Designing a minibinder against a Helotiales thioesterase domain-containing protein

The starting design is a three-helix minibinder of 63 residues that lays its first two helices against the target, a thioesterase domain-containing protein from Helotiales. Every structure and verdict here reflects a computer model's picture of the interface, with nothing measured at the bench.

Target sequence: MPPGKPLQKGAPPTIKAHFESTPAFSRLFSDPTLEALGDLGYDPPSTHNTFIGKTLSTDDTIIASQSFRNRPQPGTNEHFEVVTVLSIGSGVNGHSDVCHGGFVSVLLDEALGAAAEQEHPPDKSAMTAYLNVNYKKPVMTPSNVLCRGIVKKTDGRKMWLEGLIEDDKGVILASAEALFIIIEKTKALEKL

Starting binder: MTEQDKKDAELIEEQLAYFLESRSKKEGRLTKRFLRQLRKRTTSPEVRAEIARAIRIIDEVLA

A model of the two together, with the target as the first chain:
């Protein structure tokens, strides 16, 4: 159970194969400087992560995804950057052929959450205090996109984060900045 | 079993091992798609049995 942690076996070959049609994203699967991460998981009968891990994990919503993190140099102030490639279908549309703007914000919140997960202790959690999204270009569907997330600054329980959604040419489609708050897991959260 | 049948059986076990580590619904769905495609191509009763077993395990984990 490696939610948001490096996968011992690396990225699954079936997911790698899905992204072979997008060479810029396919290169991530063979990059020795990156570690493939497990997603946050969907672990029935628990209701943890059912939005992303169940409801939005279908043949026409989030069809496939894989996250990677860099490896910061030990003893530096470098934060992990998490990069997530996704294949999205028309089941998340707002306008015809266009990803709903609300779903764009879901992707950014997930990318920032993945980055935050690399930074706080594993016995804690993080909650979004605010998320500011700038929509620059439409995210077309179906398509493959890349999300980036990184913690920029920490102060006590506060983490400030930045995130991007890019197409396969590196064109920025949307961006976000956010404040997450590190919180204690409750006994109910710990049992999930 | 042919040499191809042995390679197919090994590939099935490998794919299942990746899924069992991740337990991702998205990976399970893609892995079952791969397994069904392999099922259409193989004539080996042993490979077909391994495919059926792998699909049952994936379904049970995600149930």
């Amino acid at each position: 159970m490696p939610p948001g942690k490096p996968l011992q076996k690396g990225a699954p070959p079936t997911i790698k194969a899905h992204f072979e049609s997008t060479p810029a994203f396919s290169r991530l699967f063979s990059d020795p400087t990156l570690e493939a991460l497990g997603d946050l998981g969907y672990d029935p009968p628990s209701t943890h992560n059912t939005f992303i891990g169940k409801t939005l994990s279908t043949d026409d919503t989030i069809i496939a995804s894989q996250s990677f993190r860099n490896r910061p140099q030990p003893g530096t102030n470098e934060h992990f950057e998490v990069v997530t490639v996704l294949s999205i279908g028309s089941g998340v549309n707002g306008h015809s052929d266009v990803c709903h703007g609300g779903f764009v914000s879901v992707l950014l919140d997930e990318a920032l959450g993945a980055a935050a997960e690399q930074e706080h202790p594993p016995d804690k959690s993080a909650m979004t205090a605010y998320l500011n999204v700038n929509y620059k270009k439409p995210v077309m569907t179906p398509s493959n996109v890349l999300c980036r997330g990184i913690v920029k600054k920490t102060d006590g329980r506060k983490m400030w984060l930045e995130g991007l959604i890019e197409d396969d040419k590196g064109v920025i489609l949307a961006s976000a900045e956010a404040l997450f708050i590190i919180i204690e897991k409750t006994k109910a959260l710990e049992k999930l | 079993m042919t040499e191809q049948d042995k390679k197919d059986a090994e590939l099935i076990e490998e794919q299942l091992a990746y899924f069992l580590e991740s337990r991702s619904k998205k990976e399970g769905r893609l892995t079952k798609r791969f397994l069904r495609q392999l099922r259409k191509r193989t004539t080996s009763p042993e490979v077909r049995a391994e495919i059926a077993r792998a699909i049952r395990i994936i379904d049970e984990v995600l149930a």

On the binder's first helix, Gln15, Ala17, Tyr18 and Glu21 line the target stretch from Leu7 to Pro13. On its second, Lys26 pairs with target Asp39, Leu30 rests against target Ile15, and Arg29 and Arg33 form salt bridges with target Asp59.

What happens if the binder takes Arg29Met, Arg33Leu and Phe34Met together? Predicted binding is far weaker than at the start. The variant cannot be placed reliably on the target, so its contacts are unknown. Neither methionine nor leucine can replace an arginine's salt bridge to target Asp59, and losing both bridges may be the cause, although Phe34, which grazed target Thr14, changes too.

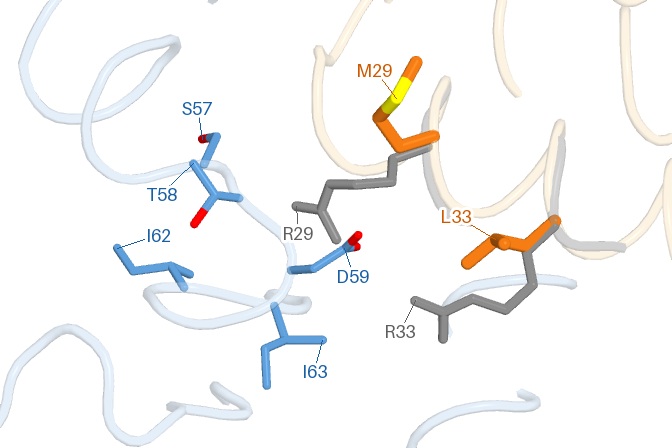
Arg29Met and Arg33Leu overlaid on the earlier pose, with old side chains gray, new ones orange, and target residues, including Thr58, Asp59 and Ile63, blue. Only one of the repeated predictions is pictured each time, with dashes for its possible hydrogen bonds; the text counts only contacts that most of the models share.

How does Ile55Phe, in the binder's third helix, fare alone? It is expected to hurt badly. Ile55 had no lasting contact with the target, and the variant has no dependable placement, so the contacts do not explain this result.

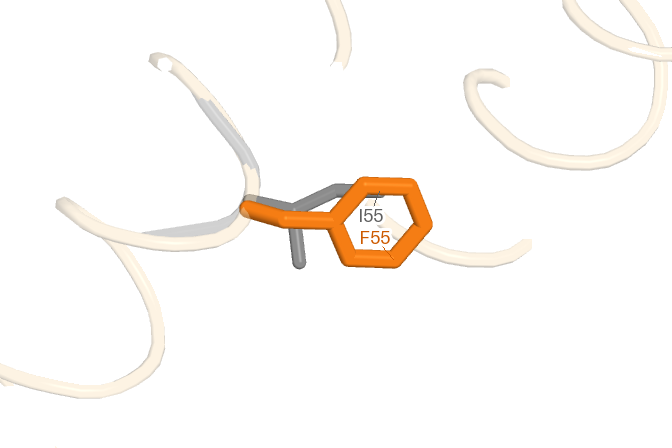
Ile55Phe overlaid on the earlier pose, with no target residue near enough to draw.

What about reversing a charge on the first helix with Glu21Lys? This is predicted to diminish binding greatly. Glu21 lay along target Leu7, Gln8 and Lys9, hydrogen bonding to the backbone there. Lysine may be a poor substitute in this particular arrangement, though where the variant sits is uncertain.

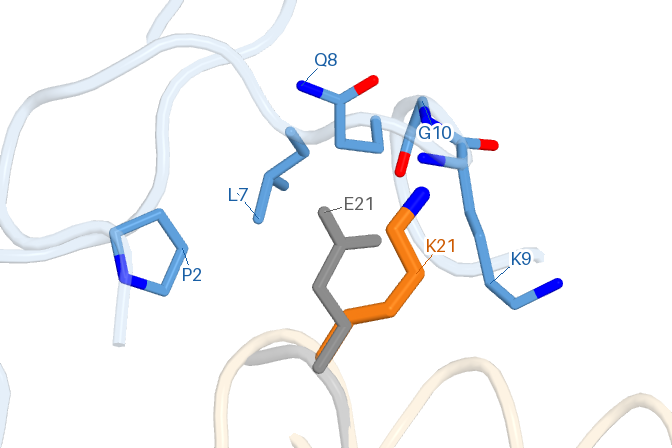
Glu21Lys on the earlier pose, beside target Leu7, Gln8 and Lys9.

Would Tyr18Gln, Lys26Asp and Val61Ile change the picture? The variant is far inferior by the score, and no clear docking emerges. Tyr18 covered target Lys9, Ala11, Pro12 and Pro13, while Val61 only brushed target Pro44. Losing the ring could matter, as could putting a negative charge where Lys26 paired with target Asp39.

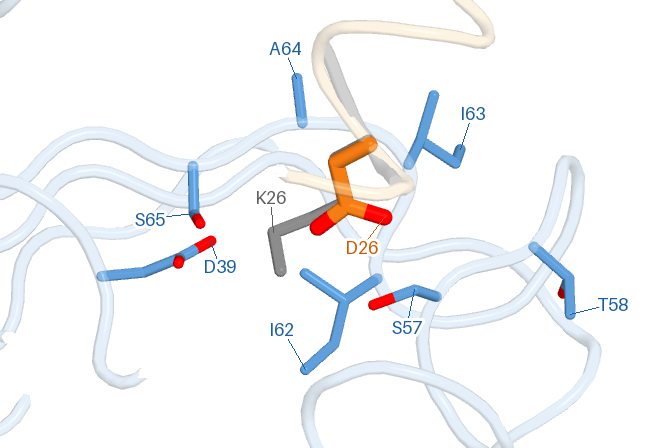
Lys26Asp on the earlier pose, near target Asp39, Ser57 and Ile62.

And if Glu21Lys comes with Gln15Glu and Arg23Lys? This is expected to be a much weaker binder than the start. Gln15 rested on target Pro13 and Arg23 hardly reached target Tyr42, but the new contacts are unresolved. Glu21Lys was costly alone on this design and may be explanation enough.

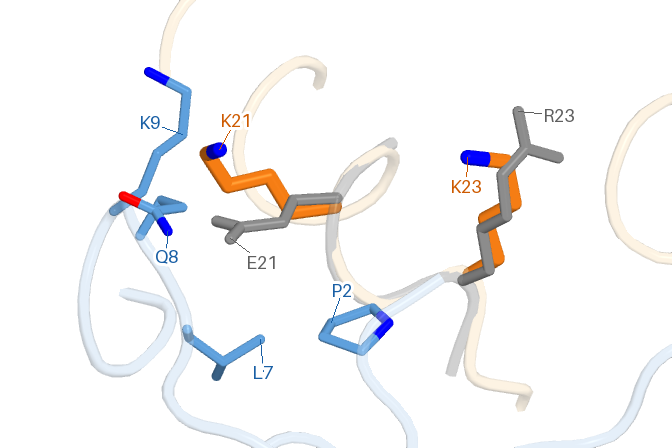
Glu21Lys and Arg23Lys on the earlier pose, with target Leu7, Gln8 and Lys9.

What does Ala17Thr do by itself? Predicted binding is weaker, though the drop is less severe than in the preceding trials. Ala17 sat against target Lys9. Threonine is bulkier, branches near the backbone and suits a helix less well, so crowding or a less stable helix is plausible, but the placement is too doubtful to confirm either.

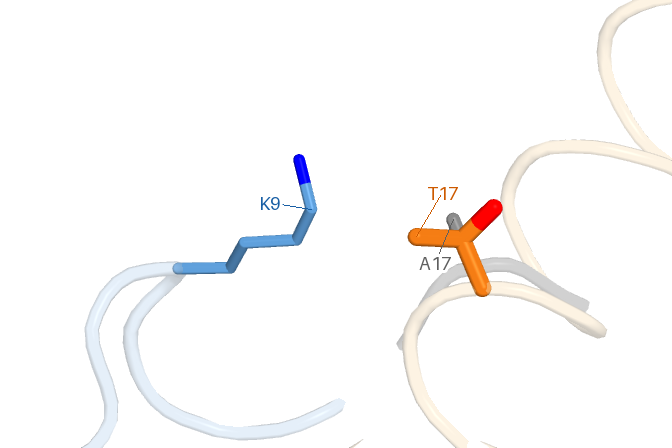
Ala17Thr beside target Lys9.

How do Ala17Val, Glu21Asp and Ser24Trp work together? They are expected to hurt greatly, and the binder finds no settled position. Valine again puts a branched residue by target Lys9, aspartate shortens the reach toward the target backbone, and tryptophan removes the hydroxyl that bonded to target Asp39. Any of these could contribute.

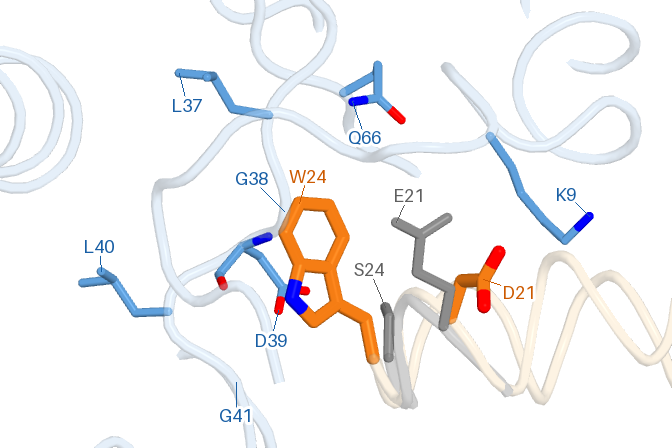
Glu21Asp and Ser24Trp on the earlier pose, with target Lys9, Asp39 and Gln66.

Where do Ser24Pro, Glu27Arg and Leu62Lys lead? By the score, the result is far inferior. Ser24 bonded to target Asp39, Glu27 leaned on target Pro12, and Leu62 skimmed target Tyr42 and Pro44. Proline restricts the binder's loop and the other mutations add positive charge, but without a trustworthy structure these remain possibilities.

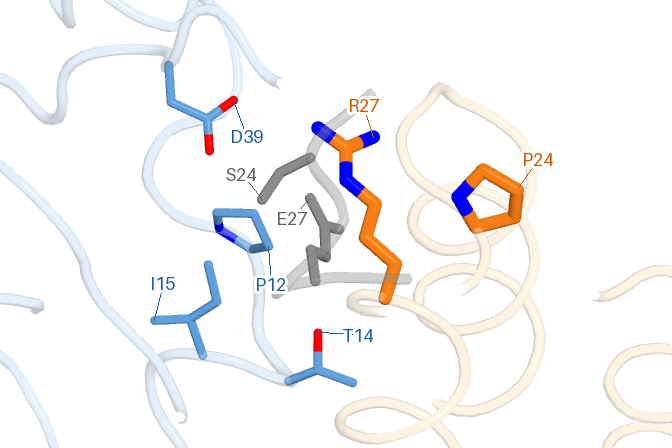
Glu27Arg and Ser24Pro with target Pro12, Thr14, Ile15 and Asp39.

What would you expect from Glu27Phe alone? It is predicted to diminish binding sharply. Glu27 touched target Pro12, and aromatic rings often sit well on proline, yet this variant has no convincing fit. Perhaps the position has little room for a large side chain, which would also agree with the arginine trial.

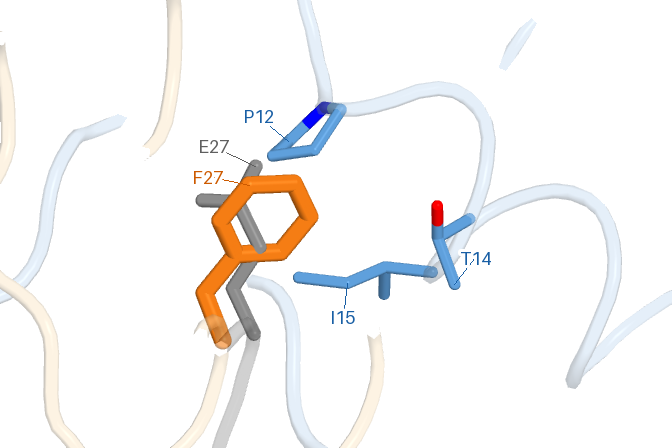
Glu27Phe near target Pro12, Thr14 and Ile15.

What comes of Lys6Arg, Gln15Phe and Glu27Asp? Predicted binding is much stronger, and all three mutations are carried forward in the best design so far. Where Gln15 touched only target Pro13, Phe15 spreads across Pro13, Thr14 and Ala17. Asp27 gives up the contact with target Pro12, and binder position 6 has no steady contact before or after. A ring covering the target helix is an appealing explanation, though no trial isolates it.

The binder also shifts. Its Arg29 gains a hydrogen bond to target Ser57, Arg33 reaches target Ile63 and the Asp59 backbone, and Tyr18 lets go of target Lys9 and Ala11.

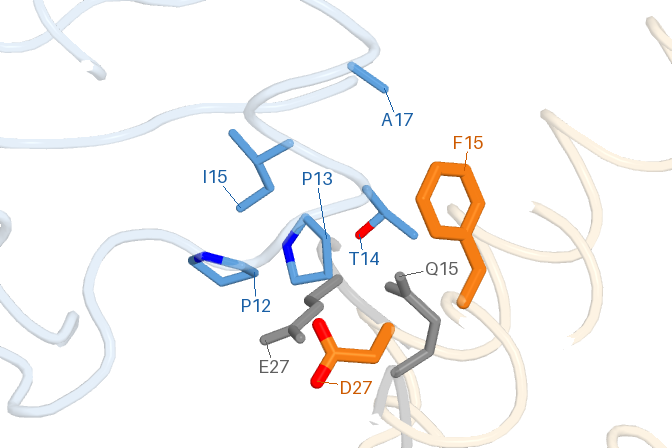
Gln15Phe and Glu27Asp with target Pro12, Pro13, Thr14 and Ala17.

On this new background, what do Glu21Lys, Thr31Leu and Ile55Phe do? Predicted binding is about unchanged, and the mutations are not kept. Glu21 had formed a salt bridge with target Lys9, and Lys21 now puts like charges close together. Leu31 grazes target Thr14 as threonine did, and Phe55 makes no steady contact. Two mutations that were each very costly at the start are tolerated in this combination, perhaps because the interface now depends on other residues.

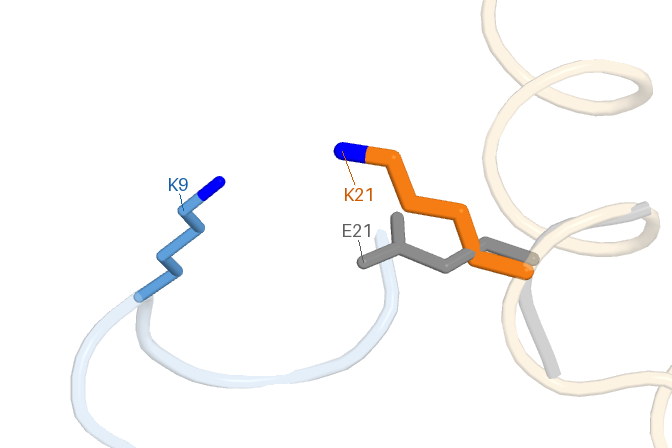
Glu21Lys next to target Lys9.

How about Glu14Arg, Phe15Met and Lys26Arg? Against the best design so far, this is expected to be a far weaker binder, and its position is uncertain. Methionine lacks the flat face that Phe15 laid on target Pro13, Thr14 and Ala17, which may matter. But arginine could also disturb the salt bridge from Lys26 to target Asp39, and Glu14, lightly touching target Pro13, has its charge reversed.

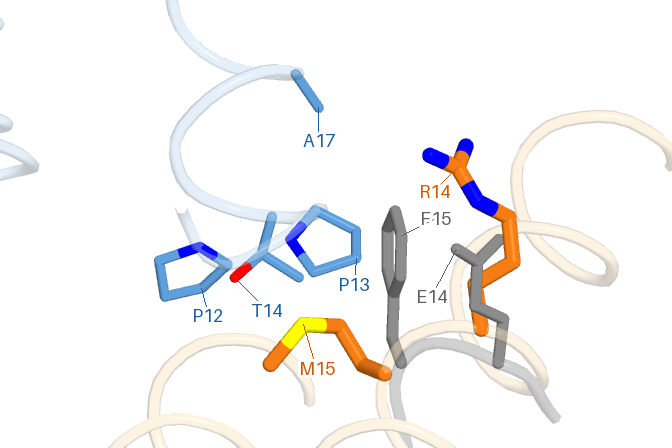
Phe15Met and Glu14Arg with target Pro12, Pro13, Thr14 and Ala17.

Which way do Glu14Gln, Glu21Asp and Arg33Ser move the design? They are predicted to diminish binding greatly, leaving no reliable complex to inspect. Arg33 held target Asp59 by both side chain and backbone and lay against target Ile63. A short, neutral serine is unlikely to do all that, making it the leading suspect among the three.

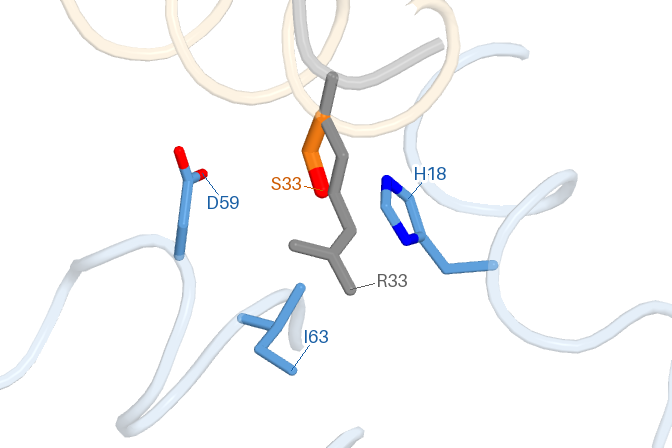
Arg33Ser near target His18, Asp59 and Ile63.

What if the only mutation is Arg29Phe? It is predicted to boost binding greatly, and it joins the best design so far. Arg29 had a salt bridge to target Asp59 and hydrogen bonds to target Ser57, Thr58 and Ile63, whereas Phe29 merely brushes Ser57, so its own contacts do not explain the gain.

However, the binder shifts again. Its Leu30 now also meets target Pro12, and Arg33 trades its hydrogen bond to the target backbone at Asp59 for bonds at Ser57 and Thr58. One reading is that the two arginines competed for the same loop, and replacing Arg29 lets Arg33 settle into it.

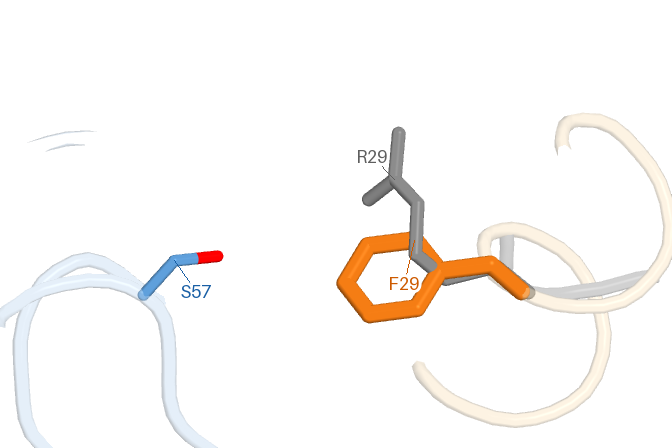
Arg29Phe beside target Ser57, with the old binder overlaid on the new pose.

From here, how do Phe15Pro, Leu30Gln and Arg33His fare? The variant is far inferior by the score and cannot be positioned with confidence. Proline removes the aromatic ring from target Pro13 and tends to break helices. Glutamine brings a polar group where Leu30 met target Pro12 and Ile15, and histidine lacks arginine's reach into the target's Asp59 loop. Each is a plausible cause.

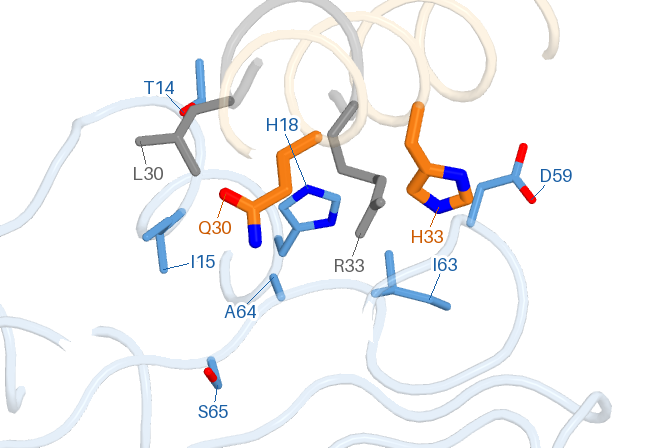
Arg33His and Leu30Gln with target Ile15, His18, Asp59 and Ile63.

What follows from Phe15Gln, Thr31Leu and Gln37His? Predicted binding is much weaker, with the new contacts unresolved. Gln37 rested on target His18 and Ile63 and bonded to the backbone of target Asp59, a geometry histidine may not match. Thr31Leu appeared in a neutral trial earlier, so suspicion falls more on the loss of Phe15 or Gln37.

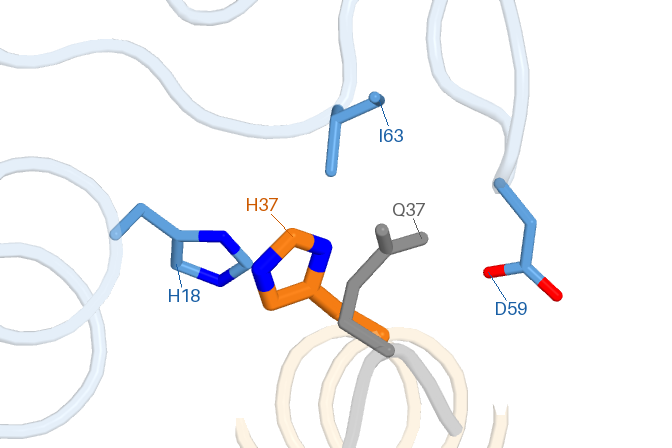
Gln37His near target His18, Asp59 and Ile63.

And Phe15Gln with Thr31Ile and Phe34Tyr? These are expected to hurt severely, and the docking is again unclear. Thr31 scarcely touched target Thr14, but Phe34 lay against target Ala17 and His18, where an added hydroxyl might fit poorly. Losing the Phe15 ring is a recurring theme, although always alongside other mutations.

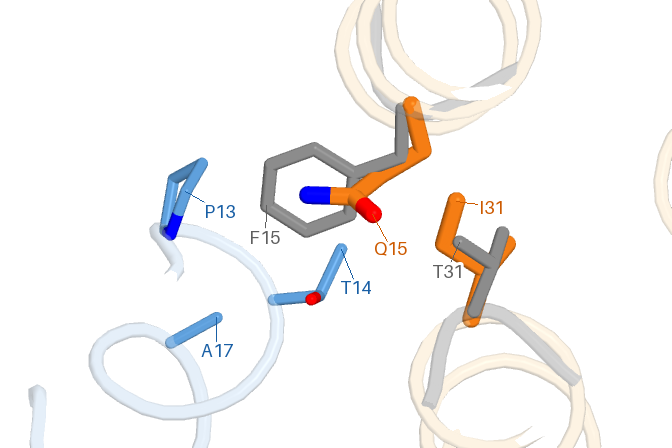
Phe15Gln and Thr31Ile on the earlier pose, with target Pro13, Thr14 and Ala17.

What is the effect of Phe29Lys, Arg33Ala and Arg36Lys? The result is expected to be a much weaker binder, with no dependable placement. Phe29 only skimmed target Ser57, while Arg33 and Arg36 both formed salt bridges with target Asp59. Alanine cannot reproduce Arg33's hydrogen bonds to the target backbone, and nearby lysines apparently do not compensate, suggesting that positive charge alone is insufficient.

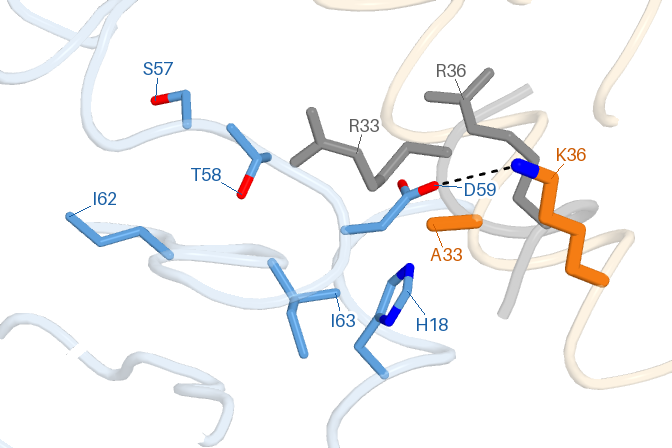
Arg33Ala and Arg36Lys with target Ser57, Thr58, Asp59 and Ile63.

The best design overall carries Lys6Arg, Gln15Phe, Glu27Asp and Arg29Phe. Its predicted binding is far stronger than that of the start, and its interface is modelled with confidence.

Final binder: MTEQDRKDAELIEEFLAYFLESRSKKDGFLTKRFLRQLRKRTTSPEVRAEIARAIRIIDEVLA

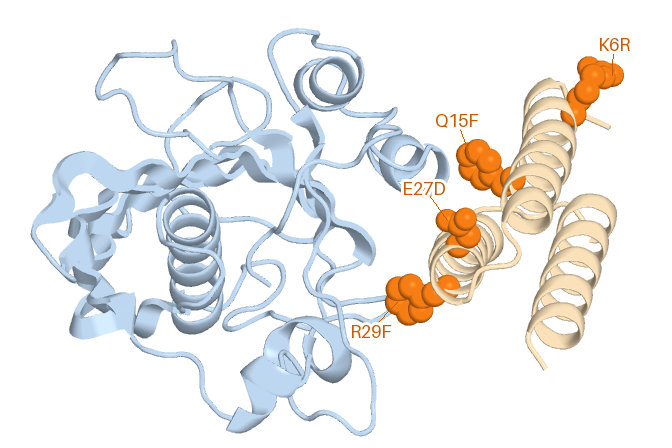
The whole final complex, with the target pale blue, the binder pale orange and the side chains that differ from the start as orange spheres.

So what does this target want from a binder? The predictions favor aromatic and nonpolar side chains over the target stretch from Pro12 to His18. Binder Phe15 and Tyr18 cover target Pro13 and Thr14, Leu30 meets target Pro12 and Ile15, and Phe34 lies on target Ala17 and His18.

At the neighboring loop, they favor an arginine at binder position 33, long enough to pair with target Asp59 while hydrogen bonding to the surrounding backbone. Binder Arg36, Gln37 and Lys40 add polar contacts to Asp59, and Lys26 supplies a positive partner for target Asp39. With Arg33 present, position 29 does better as phenylalanine than as another arginine.

The predictions argue against replacing binder Phe15 or Arg33, though that evidence comes from combined mutations. At least in the starting pose, they also disfavor large side chains at position 27 and branched ones at position 17. Such preferences deserve another look whenever the binder shifts, since the same mutation can fare differently on a different background.